# Designing a nanobody against the histidine kinase FilI

The surface in question is a patch where a strand, neighboring loops and parts of helices meet, mixing hydrophobic side chains with charged and polar ones. It belongs to FilI, the methanogenesis regulatory histidine kinase of Methanothrix harundinacea, and the binder is a nanobody. Every structure and every effect on binding described here is computed, not measured.

Target sequence: RDRLLSASAAASYSLLVNYDIDQIIIDVLQLLGEAVEADRAYIFENQTVDGEVLMSQRYEWTKGEVEPQINNPVLQSLPYHPDSSTFYEIISRGRPYVGLVKDLPESERAYLAPQGIVSILIVPIFVEDRLWGFIGFDDCHRERFWSNGEISVLQVAAGSIGGAFIR

Starting nanobody: DVQLVESGGGLVQPGGSLRLSCAASGFTFSRYTVGWFRQAPGKEREFIGAISGSGGSTYYAVSEKGRFTISRDNSKNTLYLQMNSLRPEDTAVYYCAADYYWTDSYDYDYWGQGTLVTVSS

Predicted starting complex, target first:
Amino acid sequence: RDRLLSASAAASYSLLVNYDIDQIIIDVLQLLGEAVEADRAYIFENQTVDGEVLMSQRYEWTKGEVEPQINNPVLQSLPYHPDSSTFYEIISRGRPYVGLVKDLPESERAYLAPQGIVSILIVPIFVEDRLWGFIGFDDCHRERFWSNGEISVLQVAAGSIGGAFIR
Amino acid sequence: DVQLVESGGGLVQPGGSLRLSCAASGFTFSRYTVGWFRQAPGKEREFIGAISGSGGSTYYAVSEKGRFTISRDNSKNTLYLQMNSLRPEDTAVYYCAADYYWTDSYDYDYWGQGTLVTVSS
């Protein structure tokens, strides 16, 4: 817990003082991912095309031998499928999305299971009160439990990331 | 019409044991994380532990330190809490709760009304 608080503080400071947002975001993902002992940490950005909100992976950090997904074309311009999935409804209201992949609806498992994800945590990123995208963390090995304390600290970090994208 | 109904509370002497049950209806029980919480008078509600939909994973708050065991029987739509070595500070109203997501302090979607456990001489 102290590691995560320290990592979140360091990430927030780094986002405030540096100019190269792309490199800083990658460093922040590594810092947070290591602190929570995740296998992947990543950021998706939303875009609206003909009235439909789509998500695309923009940044990724992976631990060691874990297969990167940054070049996976399935994760670009991916629709949220709000008629068959509650994911968008949950995160657009500011709520974290947390779960074991085996217990999630098929529409979500279809994208998550092929990536080798066992347990997932998603925290929304808001910019000027709009759902800009999200930061996510994967455990690819365990049915890992994500504590409310971890989630709360990561929600603060997501706010700092959103603040950096304003600038 | 989702219902979670706790039972098994009551008065017990220090050092004793008690088994709580939570009967669930109105939803697909096996798809939900179910957990136990408690609230002592004048205190914040406290997470005790949770068990995954399949029953394959359990998580316990550090404060319980092996005195409590959570189990579920999906064929009977029932969640259980076995409490051993009870202490006066375990006196509280005990709640079962169900949520789709695997977490410890997430606002669970469904809650029971609670059952009172009193540990006193």

Residues are numbered sequentially along each chain, not by an antibody scheme. Each step mutates the parent sequence, meaning the best design so far. The starting nanobody has no reliably predicted position on FilI.

Step 1. If the binder is given G53T+S57Y, it is expected to bind just as poorly as before. Both mutations enlarge side chains in CDR2, the second of the three binding loops, but the nanobody still finds no definite place on the target. The starting design remains the parent sequence.

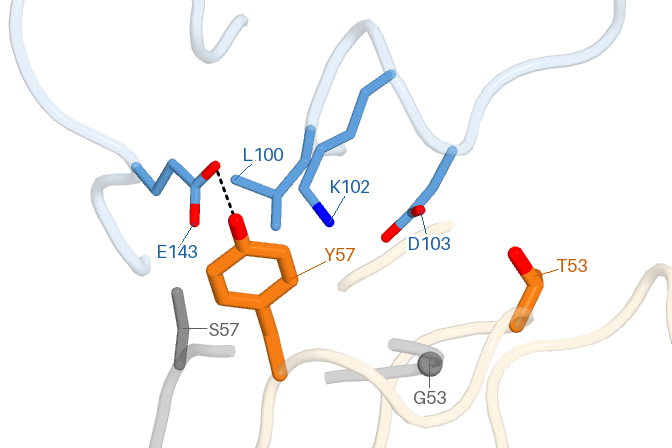
G53T and S57Y near target Leu100, Lys102, Asp103 and Glu143, with old side chains in gray, new ones in orange and target residues in blue. Here and below, any dashes link polar atoms that lie close in one sampled model; the text follows the consensus of the predictions, so the two can differ.

Step 2. The predicted outcome of T33A+S105Y is a large gain in binding. The nanobody now settles on FilI, with Tyr105 in CDR3 lying against target Pro96, Asn148, Ile151 and Gln155 and hydrogen bonding to Gln155. Tyrosine offers a broad ring and a far-reaching hydroxyl, which serine cannot. Ala33 in CDR1 makes no lasting contact, so the tyrosine is the likelier cause, though the two are not tested apart. Both are carried forward.

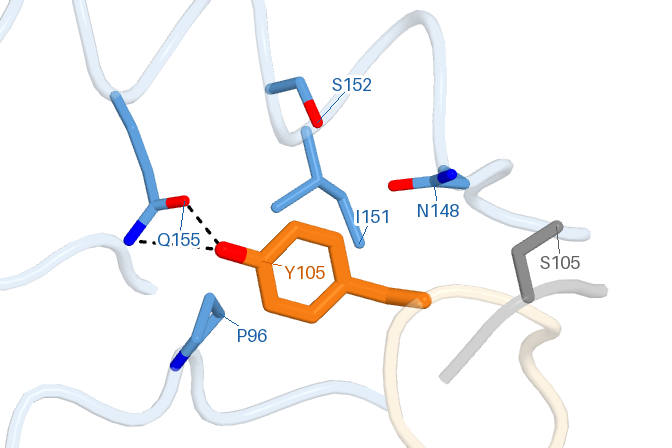
S105Y with target Pro96, Asn148, Ile151, Ser152 and Gln155.

Step 3. The Y59M+Y105H variant is predicted to lose much of its affinity. In the parent sequence, Tyr59 in CDR2 rests on target Phe145, while Tyr105 reaches Gln155. Methionine gives up the aromatic ring, and histidine is shorter and more polar than tyrosine. Either could explain why the nanobody can no longer be placed reliably, and neither is kept.

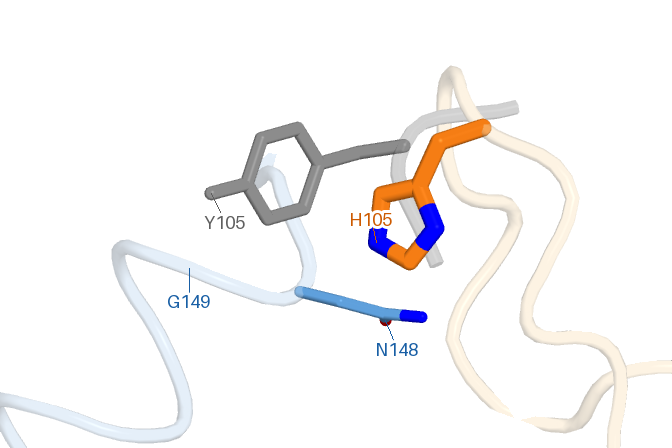
Y105H near target Asn148 and Gly149, with the old binder overlaid on the new pose.

Step 4. The computed change in binding for T103N+Y105F is a large decrease. Thr103 in CDR3 had packed against target Val98 and hydrogen bonded to the backbone of Trp146. Asparagine lacks threonine's methyl group, and phenylalanine lacks the hydroxyl that Tyr105 offers to target Gln155. These modest changes together leave no well-defined complex, so the parent sequence stands.

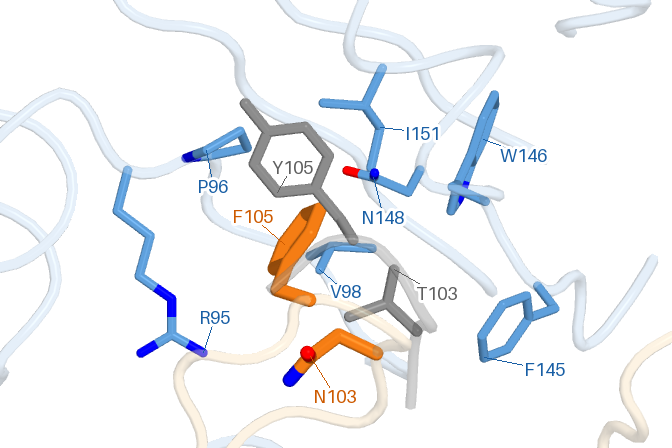
T103N and Y105F with target residues including Pro96, Val98, Trp146 and Ile151.

Step 5. Given R31Y+G53T+D99S+Y100R, the binder is predicted to bind better. Thr53 packs against target Asp103 and hydrogen bonds to it, where glycine offered only a backbone bond. Replacing Arg31 in CDR1 gives up a bond to the backbone of target Leu104 but removes a positive charge near target Arg109. In CDR3, Tyr100 had rested on target Pro105, whereas Arg100 only grazes Asp103. Tyr31 and Ser99 make no stable contact. Elsewhere, binder Trp102 and Tyr106 gain hydrogen bonds to the backbone of target Glu143 and Pro96 respectively, while Tyr101 and Trp102 shed some packing. The credit cannot be divided, and all four mutations are kept.

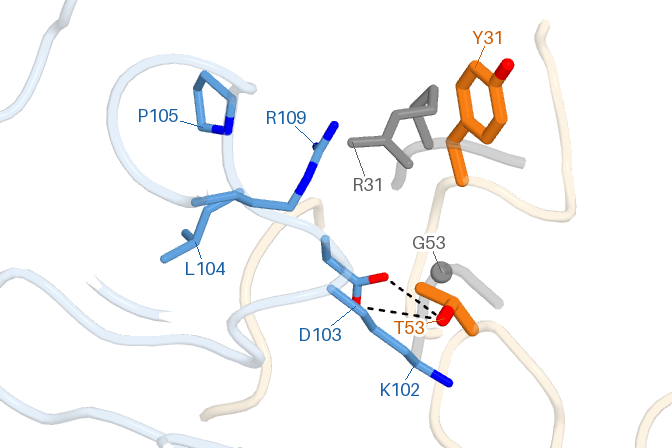
R31Y and G53T with target Lys102, Asp103, Leu104, Pro105 and Arg109.

Step 6. The expected outcome of Y31R+S99T+Y108F is a large loss of binding. None of these residues, one in CDR1 and two in CDR3, steadily touches FilI in the parent sequence, yet the variant has no dependable placement. The contacts do not explain this, and the mutations are dropped.

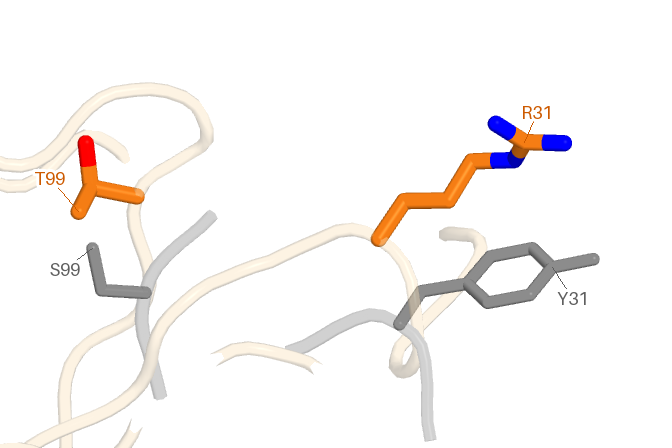
Y31R and S99T, with no target residue close enough to draw.

Step 7. The Y31R+T53Y+D107E variant suffers a steep fall in predicted affinity. Tyr53 leans on target Leu100 in place of threonine's hydrogen bond to Asp103, and binder Ser54 and Ser57 lose their bonds to target Lys102 and Glu143. Positions 31 and 107 stay out of steady contact, so the bulky ring plausibly disrupts the polar contacts of CDR2. The parent sequence is unchanged.

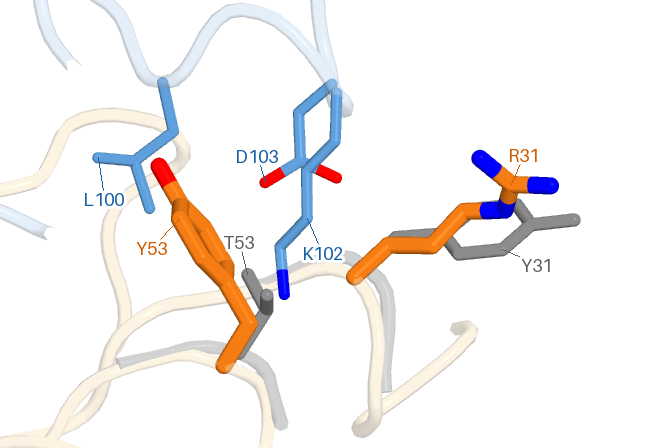
T53Y and Y31R with target Leu100, Lys102 and Asp103.

Step 8. For Y31R+Y101H+D109E, the predicted change in binding is essentially none. Tyr101 in CDR3 packs against target Val98, which the smaller histidine only brushes, so that contact appears dispensable. Binder positions 31 and 109 hold no contact either way. The result also suggests that Arg31 alone does not account for the previous two losses. Nothing is carried forward.

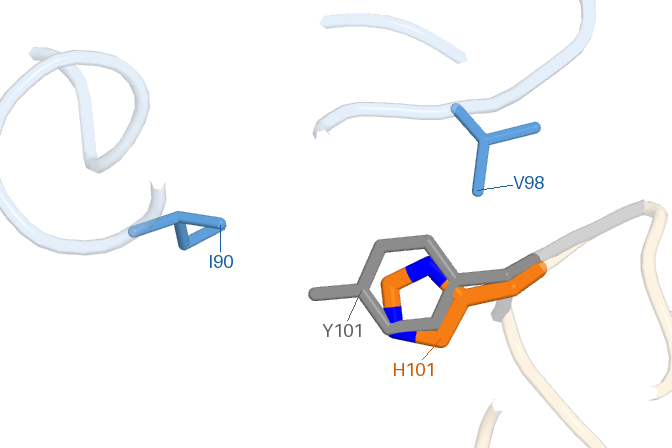
Y101H with target Ile90 and Val98.

Step 9. If the binder receives S54Y+Y59M+W102I+Y105Q+Y106A, it is predicted to bind far worse. Ser54 had hydrogen bonded to target Lys102, and the other mutations strip aromatic rings from the interface: Tyr59 from target Phe145, Trp102 from Leu100 and Phe145, Tyr105 from the site around Ile151, and Tyr106 from Arg95, Pro96 and Val98. No convincing complex remains, and no single mutation can be blamed. All are discarded.

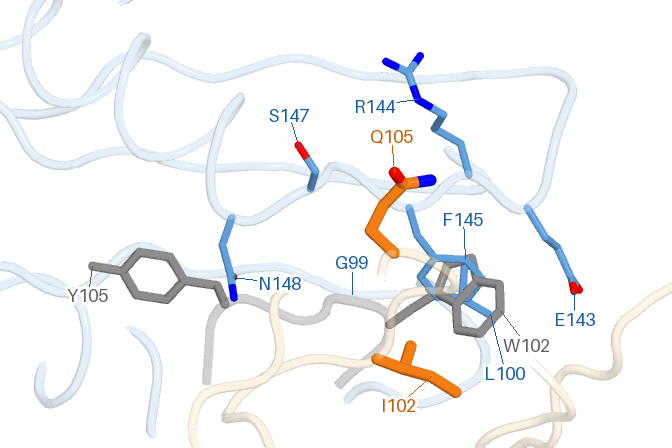
W102I and Y105Q with target residues including Leu100, Glu143, Phe145 and Asn148.

Step 10. The modelled outcome of Y31K+V34M+V62D+R100K+D107E is a gain in binding. None of the new residues, in CDR1, the framework (Asp62) or CDR3, holds a contact with FilI, and Arg100's faint touch on target Asp103 disappears. Any benefit is presumably indirect, since the contacts offer no reason for it. All five join the parent sequence.

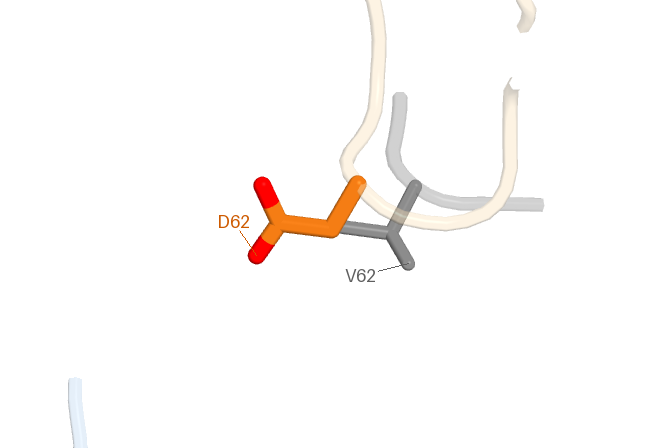
V62D, with no target residue near enough to show.

Step 11. The A33H+T53D+K100Q variant gains predicted affinity. His33 hydrogen bonds to target Asp103, which alanine did not reach. Asp53 trades threonine's bond to Asp103 for a salt bridge with target Lys102, although its charge now sits near the like charge of Asp103. Gln100 only skims Asp103. Binder Tyr106 adds a bond to the backbone of target Val98, while binder Ser52 and Ser54 lose hydrogen bonds and Tyr105 loses some packing. Giving both target Lys102 and Asp103 a suitable partner may outweigh these costs, and all three mutations are kept.

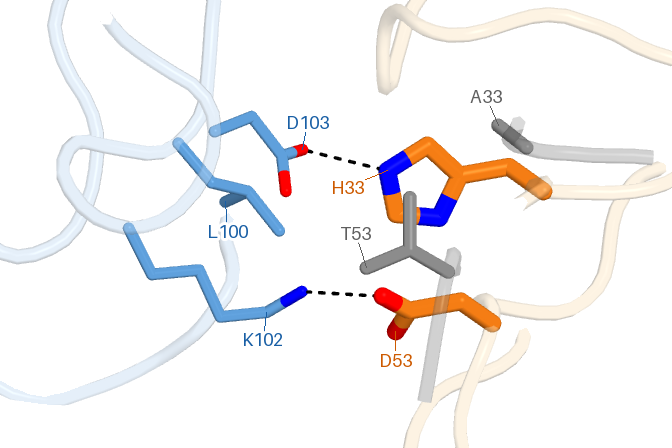
T53D and A33H with target Leu100, Lys102 and Asp103.

Step 12. The expected change in binding for W102V+Y106F is a sharp decrease. Trp102 had covered target Leu100, Glu143 and Phe145 and bonded to the backbone of Glu143, while Tyr106 bonded to the backbone of target Pro96 and Val98. Valine is probably too small to span that surface, and phenylalanine has no hydroxyl to donate a hydrogen bond. With both changes the nanobody loses its defined position, so neither is adopted.

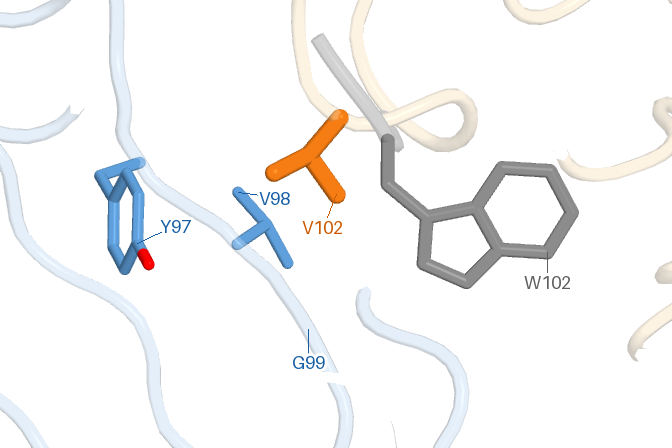
W102V near target Tyr97, Val98 and Gly99, with the old binder overlaid on the new pose.

Step 13. If the binder is given K31S, it is expected to bind no differently. Neither lysine nor serine engages FilI from this CDR1 position, so length and charge seem to matter little here. The parent sequence keeps Lys31.

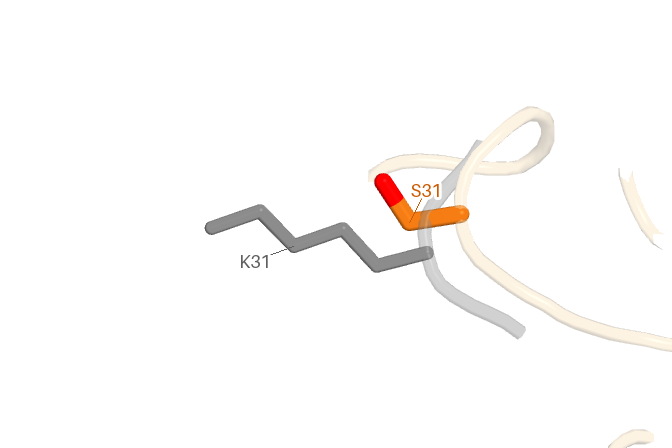
K31S, with no target residue within drawing range.

Step 14. The predicted outcome of K31D+Q100K is no real change in binding. Position 31 stays out of contact even with its charge reversed, and Lys100 brushes target Asp103 as lightly as glutamine does, forming no salt bridge. The parent sequence stays.

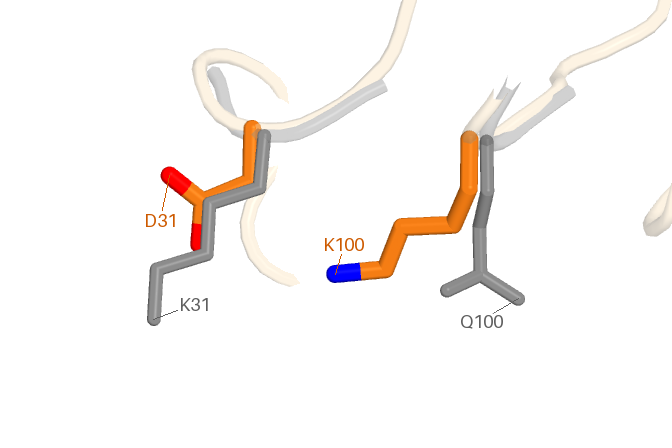
Q100K and K31D, with no target residue close enough to appear.

Step 15. The K31R+D53T+Q100K variant is predicted to lose a little affinity. Thr53 only grazes target Lys102, where aspartate made a salt bridge. Contacts at binder positions 31 and 100 are unchanged, and both positions tolerate mutation in step 14, so the lost charge pair is the likeliest cause. These mutations are not kept.

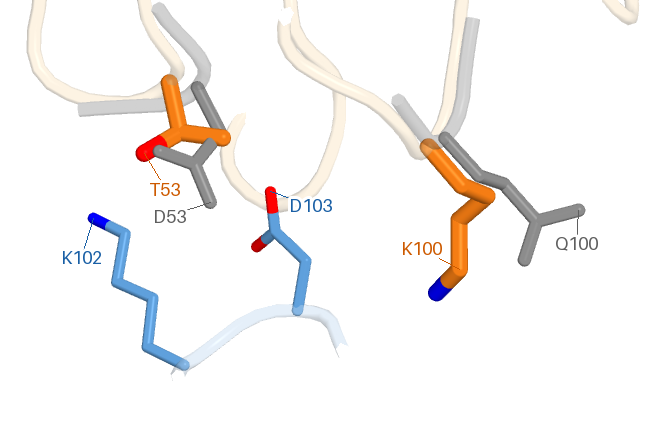
D53T and Q100K with target Lys102 and Asp103.

The best design is the one from step 11. It has a confidently modelled interface and is predicted to bind far better than the start, from which it differs by R31K+T33H+V34M+G53D+V62D+D99S+Y100Q+S105Y+D107E.

Final nanobody: DVQLVESGGGLVQPGGSLRLSCAASGFTFSKYHMGWFRQAPGKEREFIGAISDSGGSTYYADSEKGRFTISRDNSKNTLYLQMNSLRPEDTAVYYCAASQYWTDYYEYDYWGQGTLVTVSS

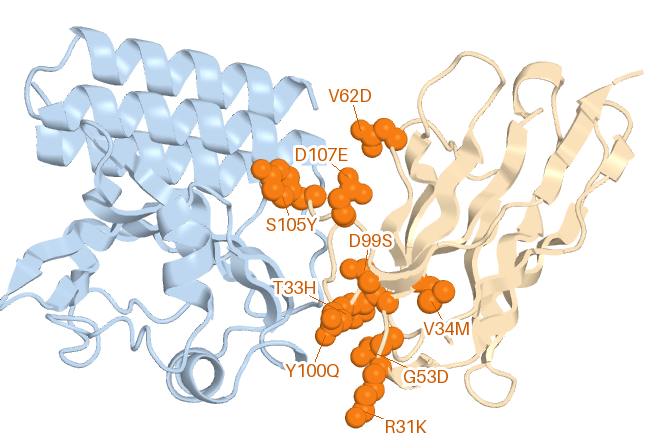
The whole final complex, with the target in pale blue, the binder in pale orange and side chains that differ from the start as orange spheres.

What does FilI want from a binder? The predictions favor a CDR3 that combines packing with hydrogen bonds, many of them to the target's backbone. Binder Trp102 covers target Leu100 and Phe145, Thr103 sits on Val98, Asp104 meets Phe145 and Asn148, Tyr105 lies on Pro96 and Ile151 while bonding to Gln155, and Tyr106 rests on Arg95 and Val98. Binder Phe47, Ala50 and Tyr59 complete the packing around target Phe145.

At the charged part of the patch, the predictions favor compact polar partners: histidine at binder position 33 for target Asp103, aspartate at 53 for Lys102, and serine at 57 for Glu143. Position 31 accepts varied side chains. The predictions disfavor a bulky ring at 53, and combinations that shrink Trp102 or take the ring or hydroxyl from Tyr105 or Tyr106, although none of those mutations is tested alone.